# Mutations in a minibinder directed at a Tdi1 immunity protein

A tryptophan, borne on a loop beside the target's strands, was the most distinctive residue of the binding site. The target was a Tdi1 domain-containing type VI secretion immunity protein from *Lysobacter capsici*, and the sequence used may represent one domain of it. The binder was a 69-residue miniprotein with two helices. All structures and binding outcomes came from computed predictions rather than measurements.

Target sequence: MRMSLFKTFLERYGEPSPARKPDAAELTAAAKHLPDELIEFFRDHGVGQYENGLFRTVTPTWAKPLAEAWGEPRAADSIFLVDAFGSFIYRDGEENHLVNVWSDTRIELFPEVTDVFDAQLCDPGFLKNIMLRPAFRAASKRLGPLADDECFGFFPAIALGGDGSVESLRKVKVREHLALLAQL

Starting binder: SKIERLQRRLERFDEDEKRLDELIERVYERNGGDISKFPAAFSRLDAAKRYMEVMREQYEARLKALEAE

Structure prediction before any mutation:
Amino acid sequence: MRMSLFKTFLERYGEPSPARKPDAAELTAAAKHLPDELIEFFRDHGVGQYENGLFRTVTPTWAKPLAEAWGEPRAADSIFLVDAFGSFIYRDGEENHLVNVWSDTRIELFPEVTDVFDAQLCDPGFLKNIMLRPAFRAASKRLGPLADDECFGFFPAIALGGDGSVESLRKVKVREHLALLAQL
Amino acid sequence: SKIERLQRRLERFDEDEKRLDELIERVYERNGGDISKFPAAFSRLDAAKRYMEVMREQYEARLKALEAE
Repeated sequence: MRMSLFKTFLERYGEPSPARKPDAAELTAAAKHLPDELIEFFRDHGVGQYENGLFRTVTPTWAKPLAEAWGEPRAADSIFLVDAFGSFIYRDGEENHLVNVWSDTRIELFPEVTDVFDAQLCDPGFLKNIMLRPAFRAASKRLGPLADDECFGFFPAIALGGDGSVESLRKVKVREHLALLAQL
Repeated sequence: SKIERLQRRLERFDEDEKRLDELIERVYERNGGDISKFPAAFSRLDAAKRYMEVMREQYEARLKALEAE
């Protein structure tokens, strides 16, 4: 049933754009912590942006500095998705976790990676309420697209008394943003 | 075991919800108890909390089903 894995996700989103094919070293490193079906998905479709950059698949090697900046050692070798606000998904053993950086919370996701992709990433409520798709669209219109090392961040941060408005969003360097939020 | 893993996940939900509740309370206090001043911040935090509750309910239902097995 390998061909049915990720089917809903692929029908909904297609291929990532822009995308890149991970090299063999990246895939070998990822295979130590991520399940085989996700490694095959990365090999077959690459990693890259979906929904004009609302979220993107990444390799753990590429994303390691983000885990370090946030101070989450359990994510250091297992981040496979980052959203437009710098939140990220990592796998710890048989469990998937979303680190929601603007609310300083961790959200437990479905334990099967294929269910994360086919159900949660395809759920309009998740996209609206957790990935903040309306705010992303408004910020992108006002500020333009994000570079690979950027995210949108509330300024001031909600944790510091920011009002959480779309107007308070700025483009920031994602690594620096995560390091700042982790100190709060 | 499957039951033990689900129990640990439910404990993590308790920790994570407590952190979010503490943030919501700080934001509420900064607004003098008036959520209408920063409706976007409260709406975003409340939506995150509701999603965590949905996930907790799914894990609780799964644990109950396995225990009844």

Each candidate was made from the working design, the best up to that point, and compared with it. Residues numbered up to 69 below belong to the binder, and those from 94 onward to the target.

## 1. Phenylalanine in place of Asp16

Predicted binding showed essentially no change with phenylalanine in place of Asp16. In the first helix, the aspartate had formed a salt bridge with target Arg106 but lay close to the like-charged Glu108. The ring still rested against Arg106, while binder Leu20 lost touch with Thr105. Relief of repulsion may have offset these losses. The mutation was not kept.

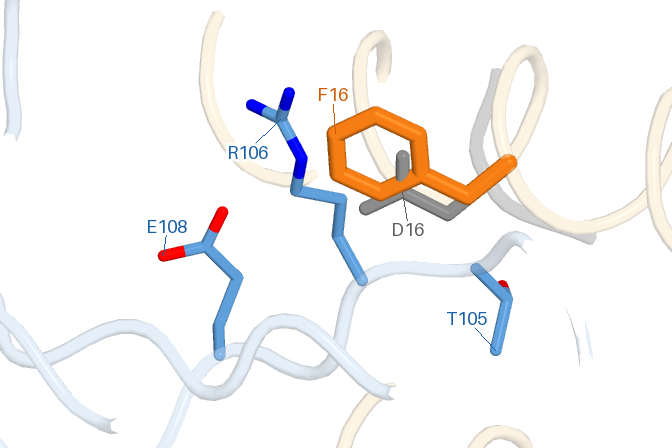
Phenylalanine in place of Asp16 near target Thr105, Arg106 and Glu108, with the old side chain gray, the new one orange and target residues blue. Each close-up shows one of several predicted models, with close polar atoms joined by dashes; only those that persist from model to model count as bonds in the text.

## 2. Mutations at 13, 30, 44 and 48

Valine in place of Phe13, histidine in place of Arg30, glutamine in place of Arg44 and leucine in place of Ala48 together lowered predicted affinity. No reliable binding arrangement emerged. Previously, Phe13 had lain against target Glu108, and Ala48 had grazed Trp102 and its neighbors. Arg30 and Arg44 had hydrogen-bonded to the backbone at Ala159 and Gly164, respectively, and Arg44 had also covered Trp102 and Phe154. Shorter side chains may have lacked that reach, but no single mutation could be blamed. All were discarded.

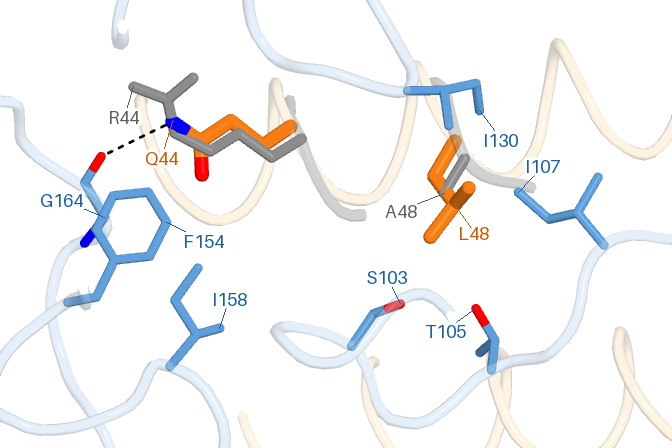
Glutamine in place of Arg44 and leucine in place of Ala48, with target residues including Ile130, Phe154 and Gly164.

## 3. Leucine in place of Ala40

Leucine in place of Ala40 seemed to leave modelled affinity intact. From the start of the second helix, it extended the existing contact with target Gly164 to Ser165. These small loop residues probably offered little hydrophobic surface to bury. Alanine was retained.

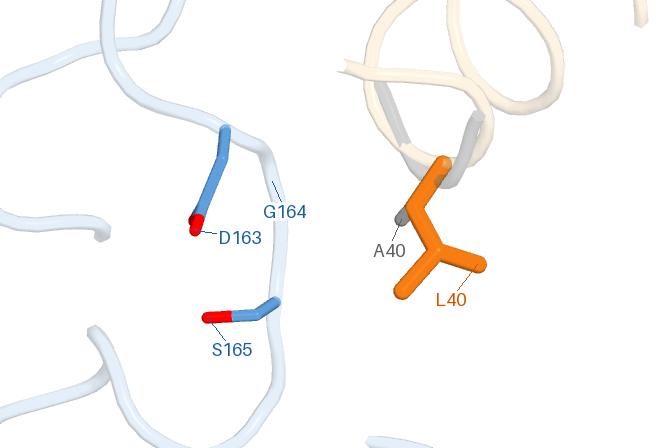
Leucine in place of Ala40 beside target Asp163, Gly164 and Ser165.

## 4. Histidine in place of Leu20

Histidine in place of Leu20 tended to leave predicted binding alone. Both side chains met target Thr105 from the first helix, suggesting that this contact did not require an aliphatic partner. Elsewhere, binder Val27 reached Ile158 and Ala40 lost Gly164. Leucine stayed.

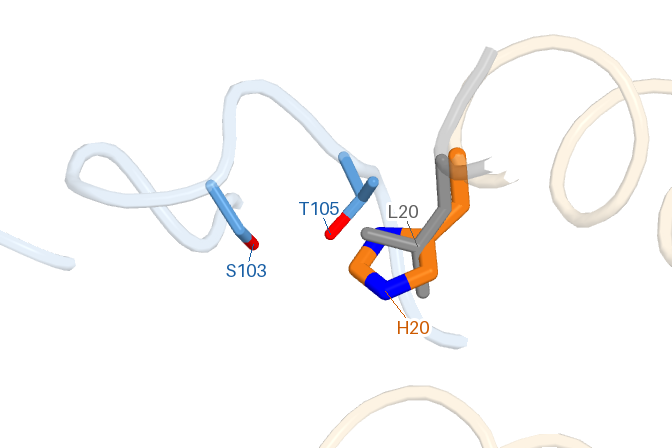
Histidine in place of Leu20 near target Ser103 and Thr105.

## 5. Alanine in place of Met55

With alanine in place of Met55, predicted binding was down. Late in the second helix, methionine had covered target Leu109 and Phe110, whereas alanine made no lasting contact. Binder Tyr51 also lost its contact with Ile107 and hydrogen bond to Gln120, and Tyr59 lost its bond to the Leu109 backbone. Although Val27 gained Ile158, removing hydrophobic bulk apparently loosened this end of the interface. Methionine was retained.

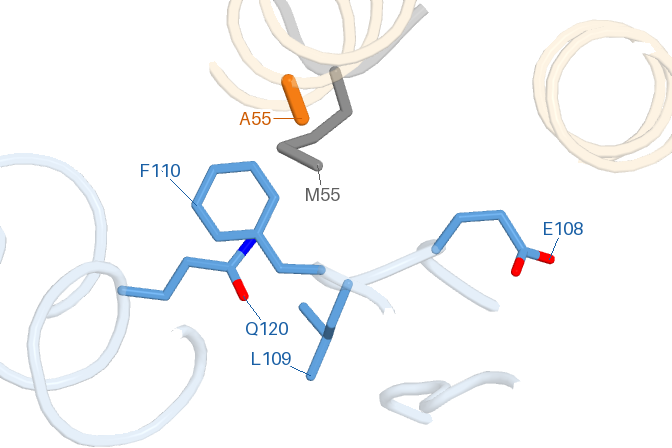
Alanine in place of Met55 with target Glu108, Leu109, Phe110 and Gln120.

## 6. Serine in place of Arg5

The computed change in binding for serine in place of Arg5 was negligible. A salt bridge to target Glu94 disappeared, and serine only brushed Glu95. This ion pair near the binder's N terminus probably contributed little, as is common where water competes for charges. The working design was unchanged.

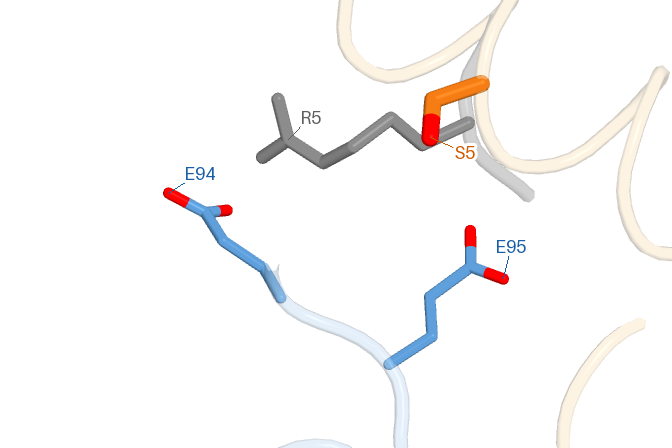
Serine in place of Arg5 near target Glu94 and Glu95.

## 7. Glutamine in place of Asp16

Glutamine in place of Asp16 raised predicted affinity substantially. It exchanged the salt bridge with target Arg106 for a hydrogen bond to that residue's backbone, and lay against both Thr105 and Arg106. The unfavorable pairings of Asp16 with Glu108 and binder Arg12 with Arg106 disappeared. Phenylalanine had also removed those without benefit, so the likelier explanation was the amide's ability to bond to the target strand. This candidate became the working design.

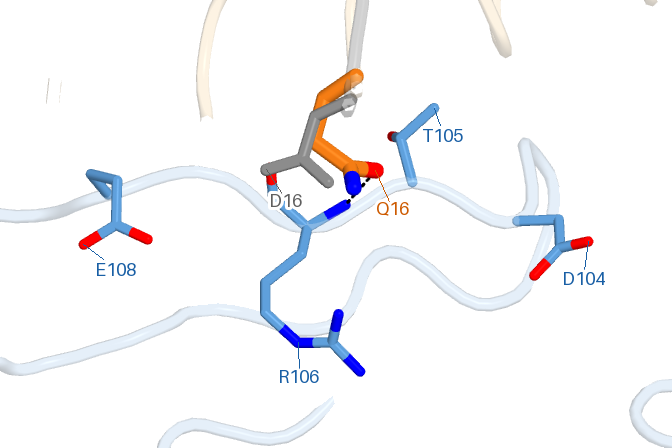
Glutamine in place of Asp16 with target Asp104, Thr105, Arg106 and Glu108.

## 8. Arginine in place of Ala47

Arginine in place of Ala47 appeared to preserve predicted affinity at about the same level. This second-helix position already touched target Asn129, and arginine added a hydrogen bond to it. The cost of ordering a long, flexible side chain may have cancelled any benefit. It was not adopted.

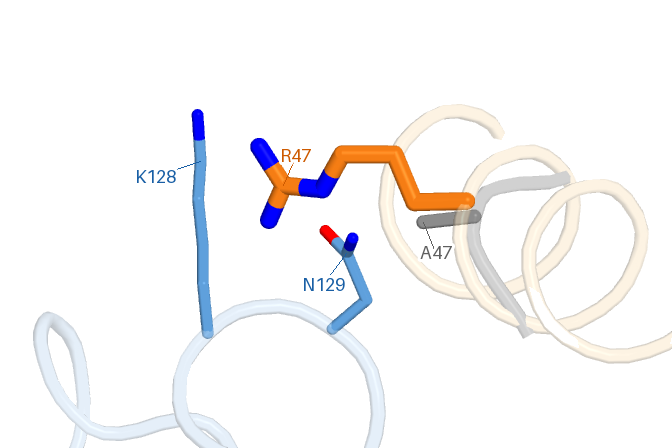
Arginine in place of Ala47 beside target Lys128 and Asn129.

## 9. Tyrosine in place of Met52

Tyrosine in place of Met52 made little difference to modelled binding. Methionine had contacted target Ile107 from the second helix. Tyrosine also reached Ile130 and hydrogen-bonded to Asn100 and Thr105, and the first helix gained contacts with Ile107 and Glu108. However, binder Leu20, Tyr51 and Met55 each lost a packing partner, so the ring seemed mainly to redistribute contacts. Methionine stayed.

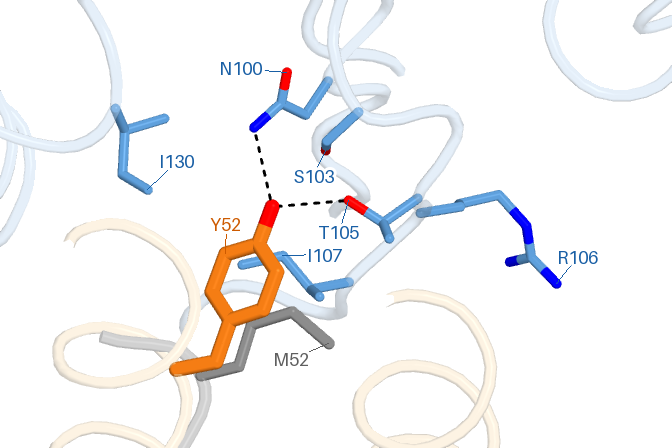
Tyrosine in place of Met52 among target residues including Asn100, Thr105, Ile107 and Ile130.

## 10. Mutations at 19, 26, 27 and 40

With lysine in place of Arg19, glutamate in place of Arg26, alanine in place of Val27 and glycine in place of Ala40, predicted binding was sharply down. Lysine preserved the salt bridge and backbone hydrogen bond to target Asp104, and position 26 had no steady contact either way. Positions 27 and 40 drew back from Ile158 and Gly164, while binder Arg30 lost its bond to the Ala159 backbone. A weaker hold on this stretch of the target was plausible, though individual effects were unresolved. None was kept.

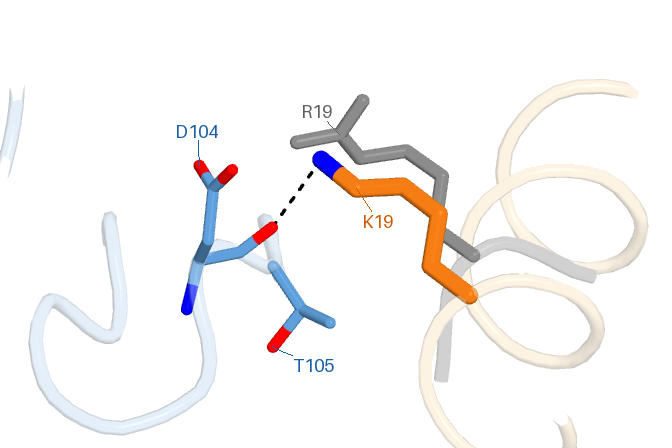
Lysine in place of Arg19 beside target Asp104 and Thr105.

## 11. Mutations at 19, 20, 40 and 48

The predicted change for glycine in place of Arg19, alanine in place of Leu20, aspartate in place of Ala40 and valine in place of Ala48 was a large decrease in binding. Positions 19 and 20 no longer held target Asp104 and Thr105. Asp40 touched Gly164 and Ser165, and Val48 met Trp102 and Thr105. The lost first-helix contacts, and glycine's tendency to destabilize helices, may have outweighed these and other additions. The set was rejected.

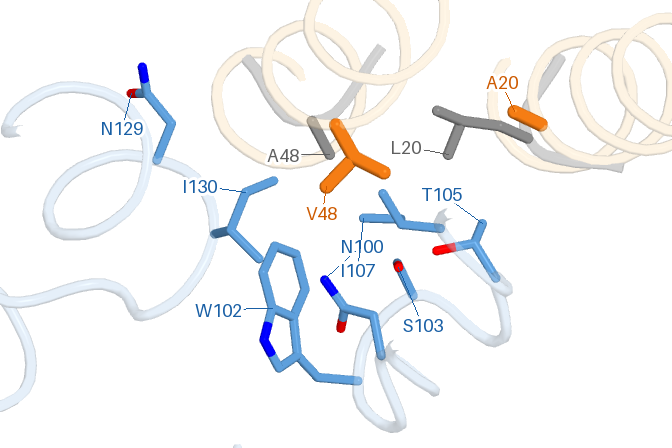
Valine in place of Ala48 and alanine in place of Leu20, with target residues including Trp102, Thr105 and Ile130.

## 12. Mutations at 19, 40, 41 and 59

Glutamine in place of Arg19, leucine in place of Ala40, valine in place of Ala41 and leucine in place of Tyr59 greatly lowered predicted affinity. The complex could not be modelled with confidence. The mutations removed the charge paired with target Asp104 and the hydroxyl available to the Leu109 backbone, and added bulk where Ala41 had met Ile158 and Asp163. Leu40 had been neutral alone, which pointed toward the other mutations or their combination. None was carried forward.

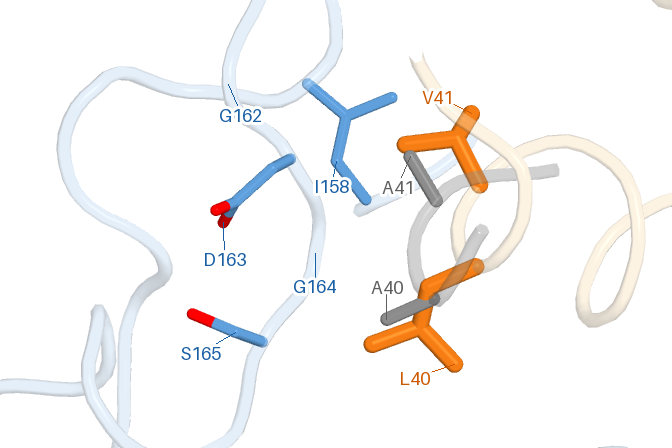
Valine in place of Ala41 and leucine in place of Ala40, with target Ile158 and Gly162 through Ser165.

## 13. Valine in place of Ala48

Valine in place of Ala48, on its own, seemed to enhance predicted affinity. From the middle of the second helix, alanine had only skimmed target Asn100, Trp102, Asn129 and Ile130. Valine settled against Trp102 and Ile130, probably filling a small hydrophobic gap. Its companions in candidate 11 had evidently masked this benefit. Val48 joined the working design.

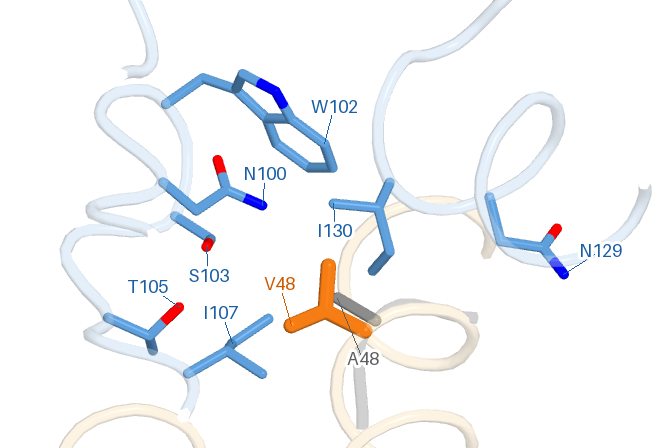
Valine in place of Ala48 among target residues including Asn100, Trp102, Asn129 and Ile130.

## 14. Alanine in place of Phe38

Alanine in place of Phe38 improved modelled binding. This residue, in the loop between the binder's helices, touched target Asp163 both before and after. Binder Asn31 gained a hydrogen bond to the Gly161 backbone. Removing a bulky ring from beside an acidic residue may have let the loops fit together better. Ala38 was carried forward.

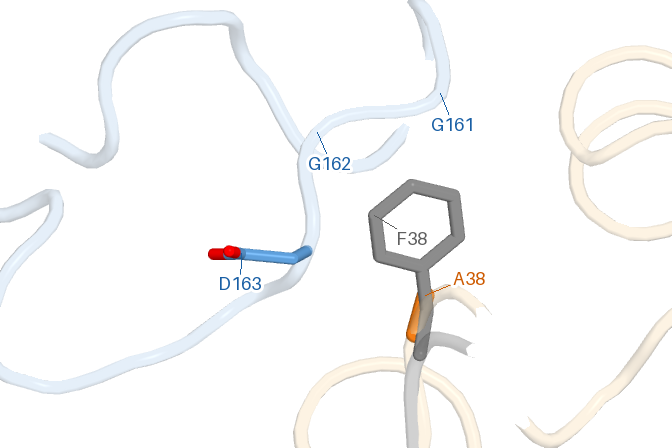
Alanine in place of Phe38 beside target Gly161, Gly162 and Asp163.

## 15. Mutations at 13, 16, 20 and 47

For tyrosine in place of Phe13, arginine in place of Gln16, valine in place of Leu20 and threonine in place of Ala47, predicted binding was down. Tyr13 bonded to the backbone of target Glu108, while Val20 and Thr47 kept their predecessors' partners. Arg16 formed a salt bridge with Glu108 but gave up the Arg106 backbone bond, a plausible though unisolated cause. Binder Arg12, Asn31 and Val48 also lost contacts with Glu95, Gly161 and Ile130, respectively. The set was dropped.

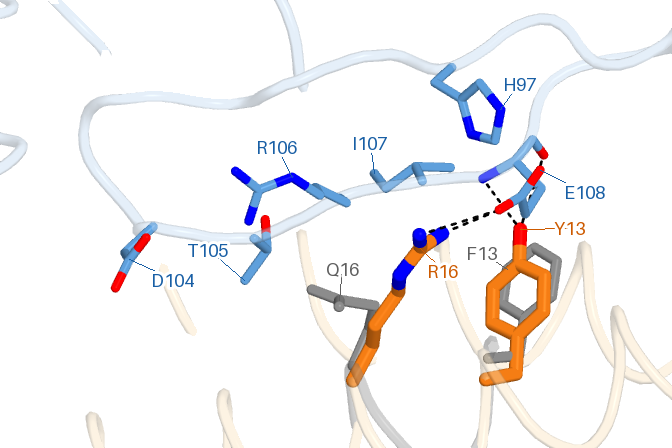
Arginine in place of Gln16 and tyrosine in place of Phe13, with target His97 and Asp104 through Glu108.

## 16. Glycine in place of Ala47

Glycine in place of Ala47 produced no appreciable change in predicted binding. Contact with target Asn129 became marginal, while binder Arg9 gained a salt bridge with Glu108 and Tyr59 reached Phe110. Since arginine had also been neutral, position 47 appeared permissive. Alanine stayed.

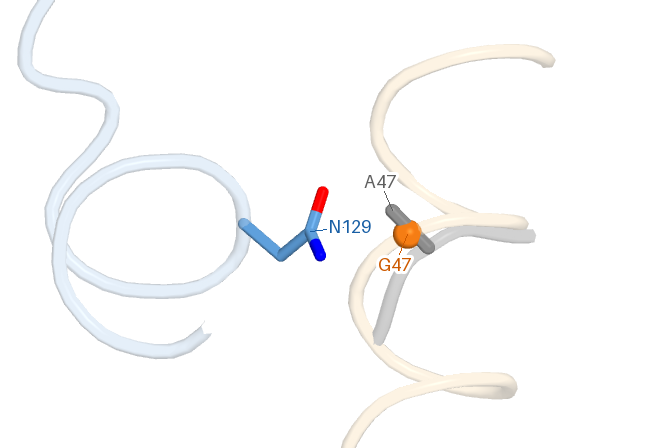
Glycine in place of Ala47 beside target Asn129.

## 17. Isoleucine in place of Ala41

Isoleucine in place of Ala41 lowered computed affinity markedly. It preserved the contacts with target Ile158 and Asp163, including the main-chain hydrogen bond to Asp163. However, binder Leu23, Val27 and Arg30 lost their packing against Ala159, Ile158 and Leu160, respectively. The branched side chain probably wedged this target segment away from the first helix, consistent with the poor result for the combination containing Val41. Alanine was retained.

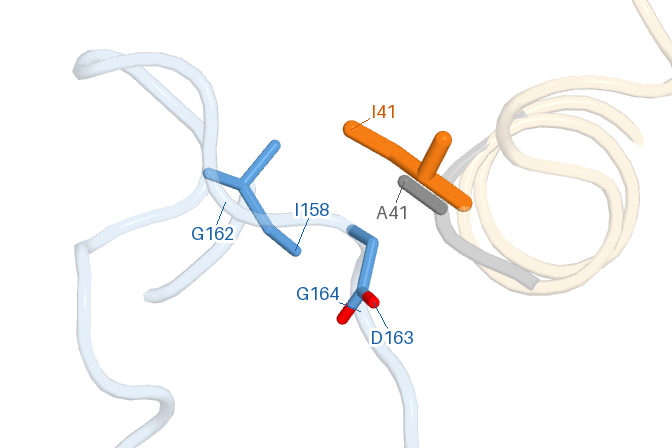
Isoleucine in place of Ala41 with target Ile158, Gly162, Asp163 and Gly164.

## 18. Mutations at 13, 40, 47 and 55

Glutamine in place of Phe13, lysine in place of Ala40, asparagine in place of Ala47 and leucine in place of Met55 together appeared to enhance predicted affinity. Gln13 added a hydrogen bond to the backbone of target Glu108, Asn47 added one to Asn129, and Lys40 remained against Gly164. Leu55 kept Phe110 but not Leu109. Binder Gln58 gained Phe110, Val27 gained Ala159 and Tyr59 bonded to the Glu108 backbone, although Asn31 lost its bond to Gly161. Closer pairing with the target strand may have helped, but no mutation could be credited alone. All were adopted.

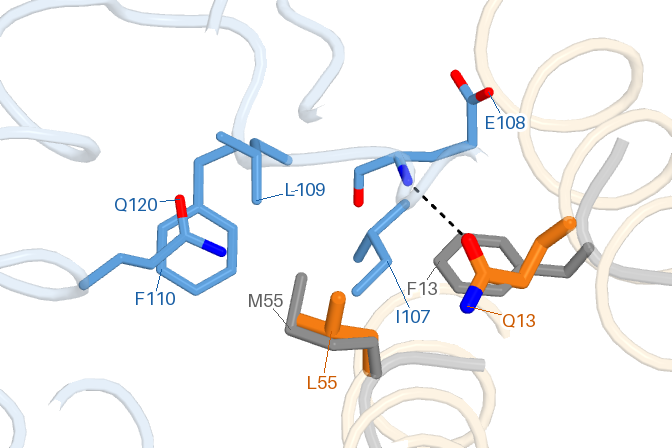
Leucine in place of Met55 and glutamine in place of Phe13, with target Ile107 through Phe110 and Gln120.

## The final design and what the target favors

Candidate 18 was the best design overall, with a confidently modelled interface and far stronger predicted binding than the start. It carried the new residues Gln13, Gln16, Ala38, Lys40, Asn47, Val48 and Leu55.

Final binder: SKIERLQRRLERQDEQEKRLDELIERVYERNGGDISKAPKAFSRLDNVKRYMEVLREQYEARLKALEAE

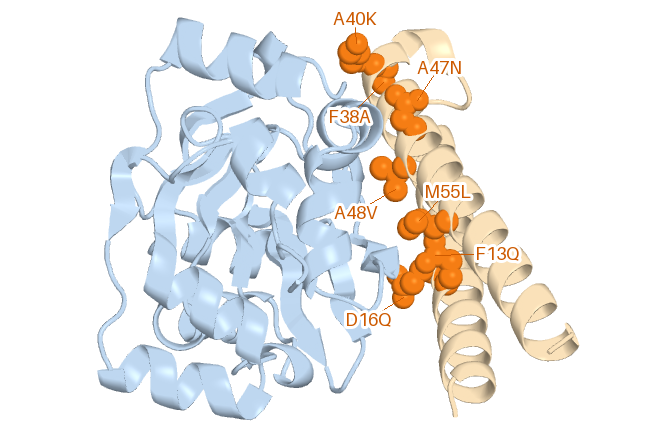
The whole final complex, with the target pale blue, the binder pale orange and side chains that differ from the start as orange spheres.

Along the target strand from Asp104 to Glu108, the predictions favored side chains that hydrogen-bond to the backbone, most clearly glutamine at binder position 16. Gln13, Arg19 and Tyr59 fitted this pattern but were never varied alone. On the hydrophobic surface, they favored valine at 48 against Trp102 and Ile130, and a sizeable nonpolar residue at 55 against Phe110, with Tyr51 packed nearby. Around the target segment from Ile158 to Gly164, they favored alanine at 38 and 41, while Arg30 and Arg44 supplied backbone bonds whose separate value was untested.

Positions 5, 20, 40, 47 and 52 tolerated the single mutations tried, and extra contacts there brought no predicted gain on their own. The clearest things to avoid were branched bulk at 41 and truncation at 55. Replacing Arg19 also warranted caution, since every combination that did so was predicted to bind far more weakly.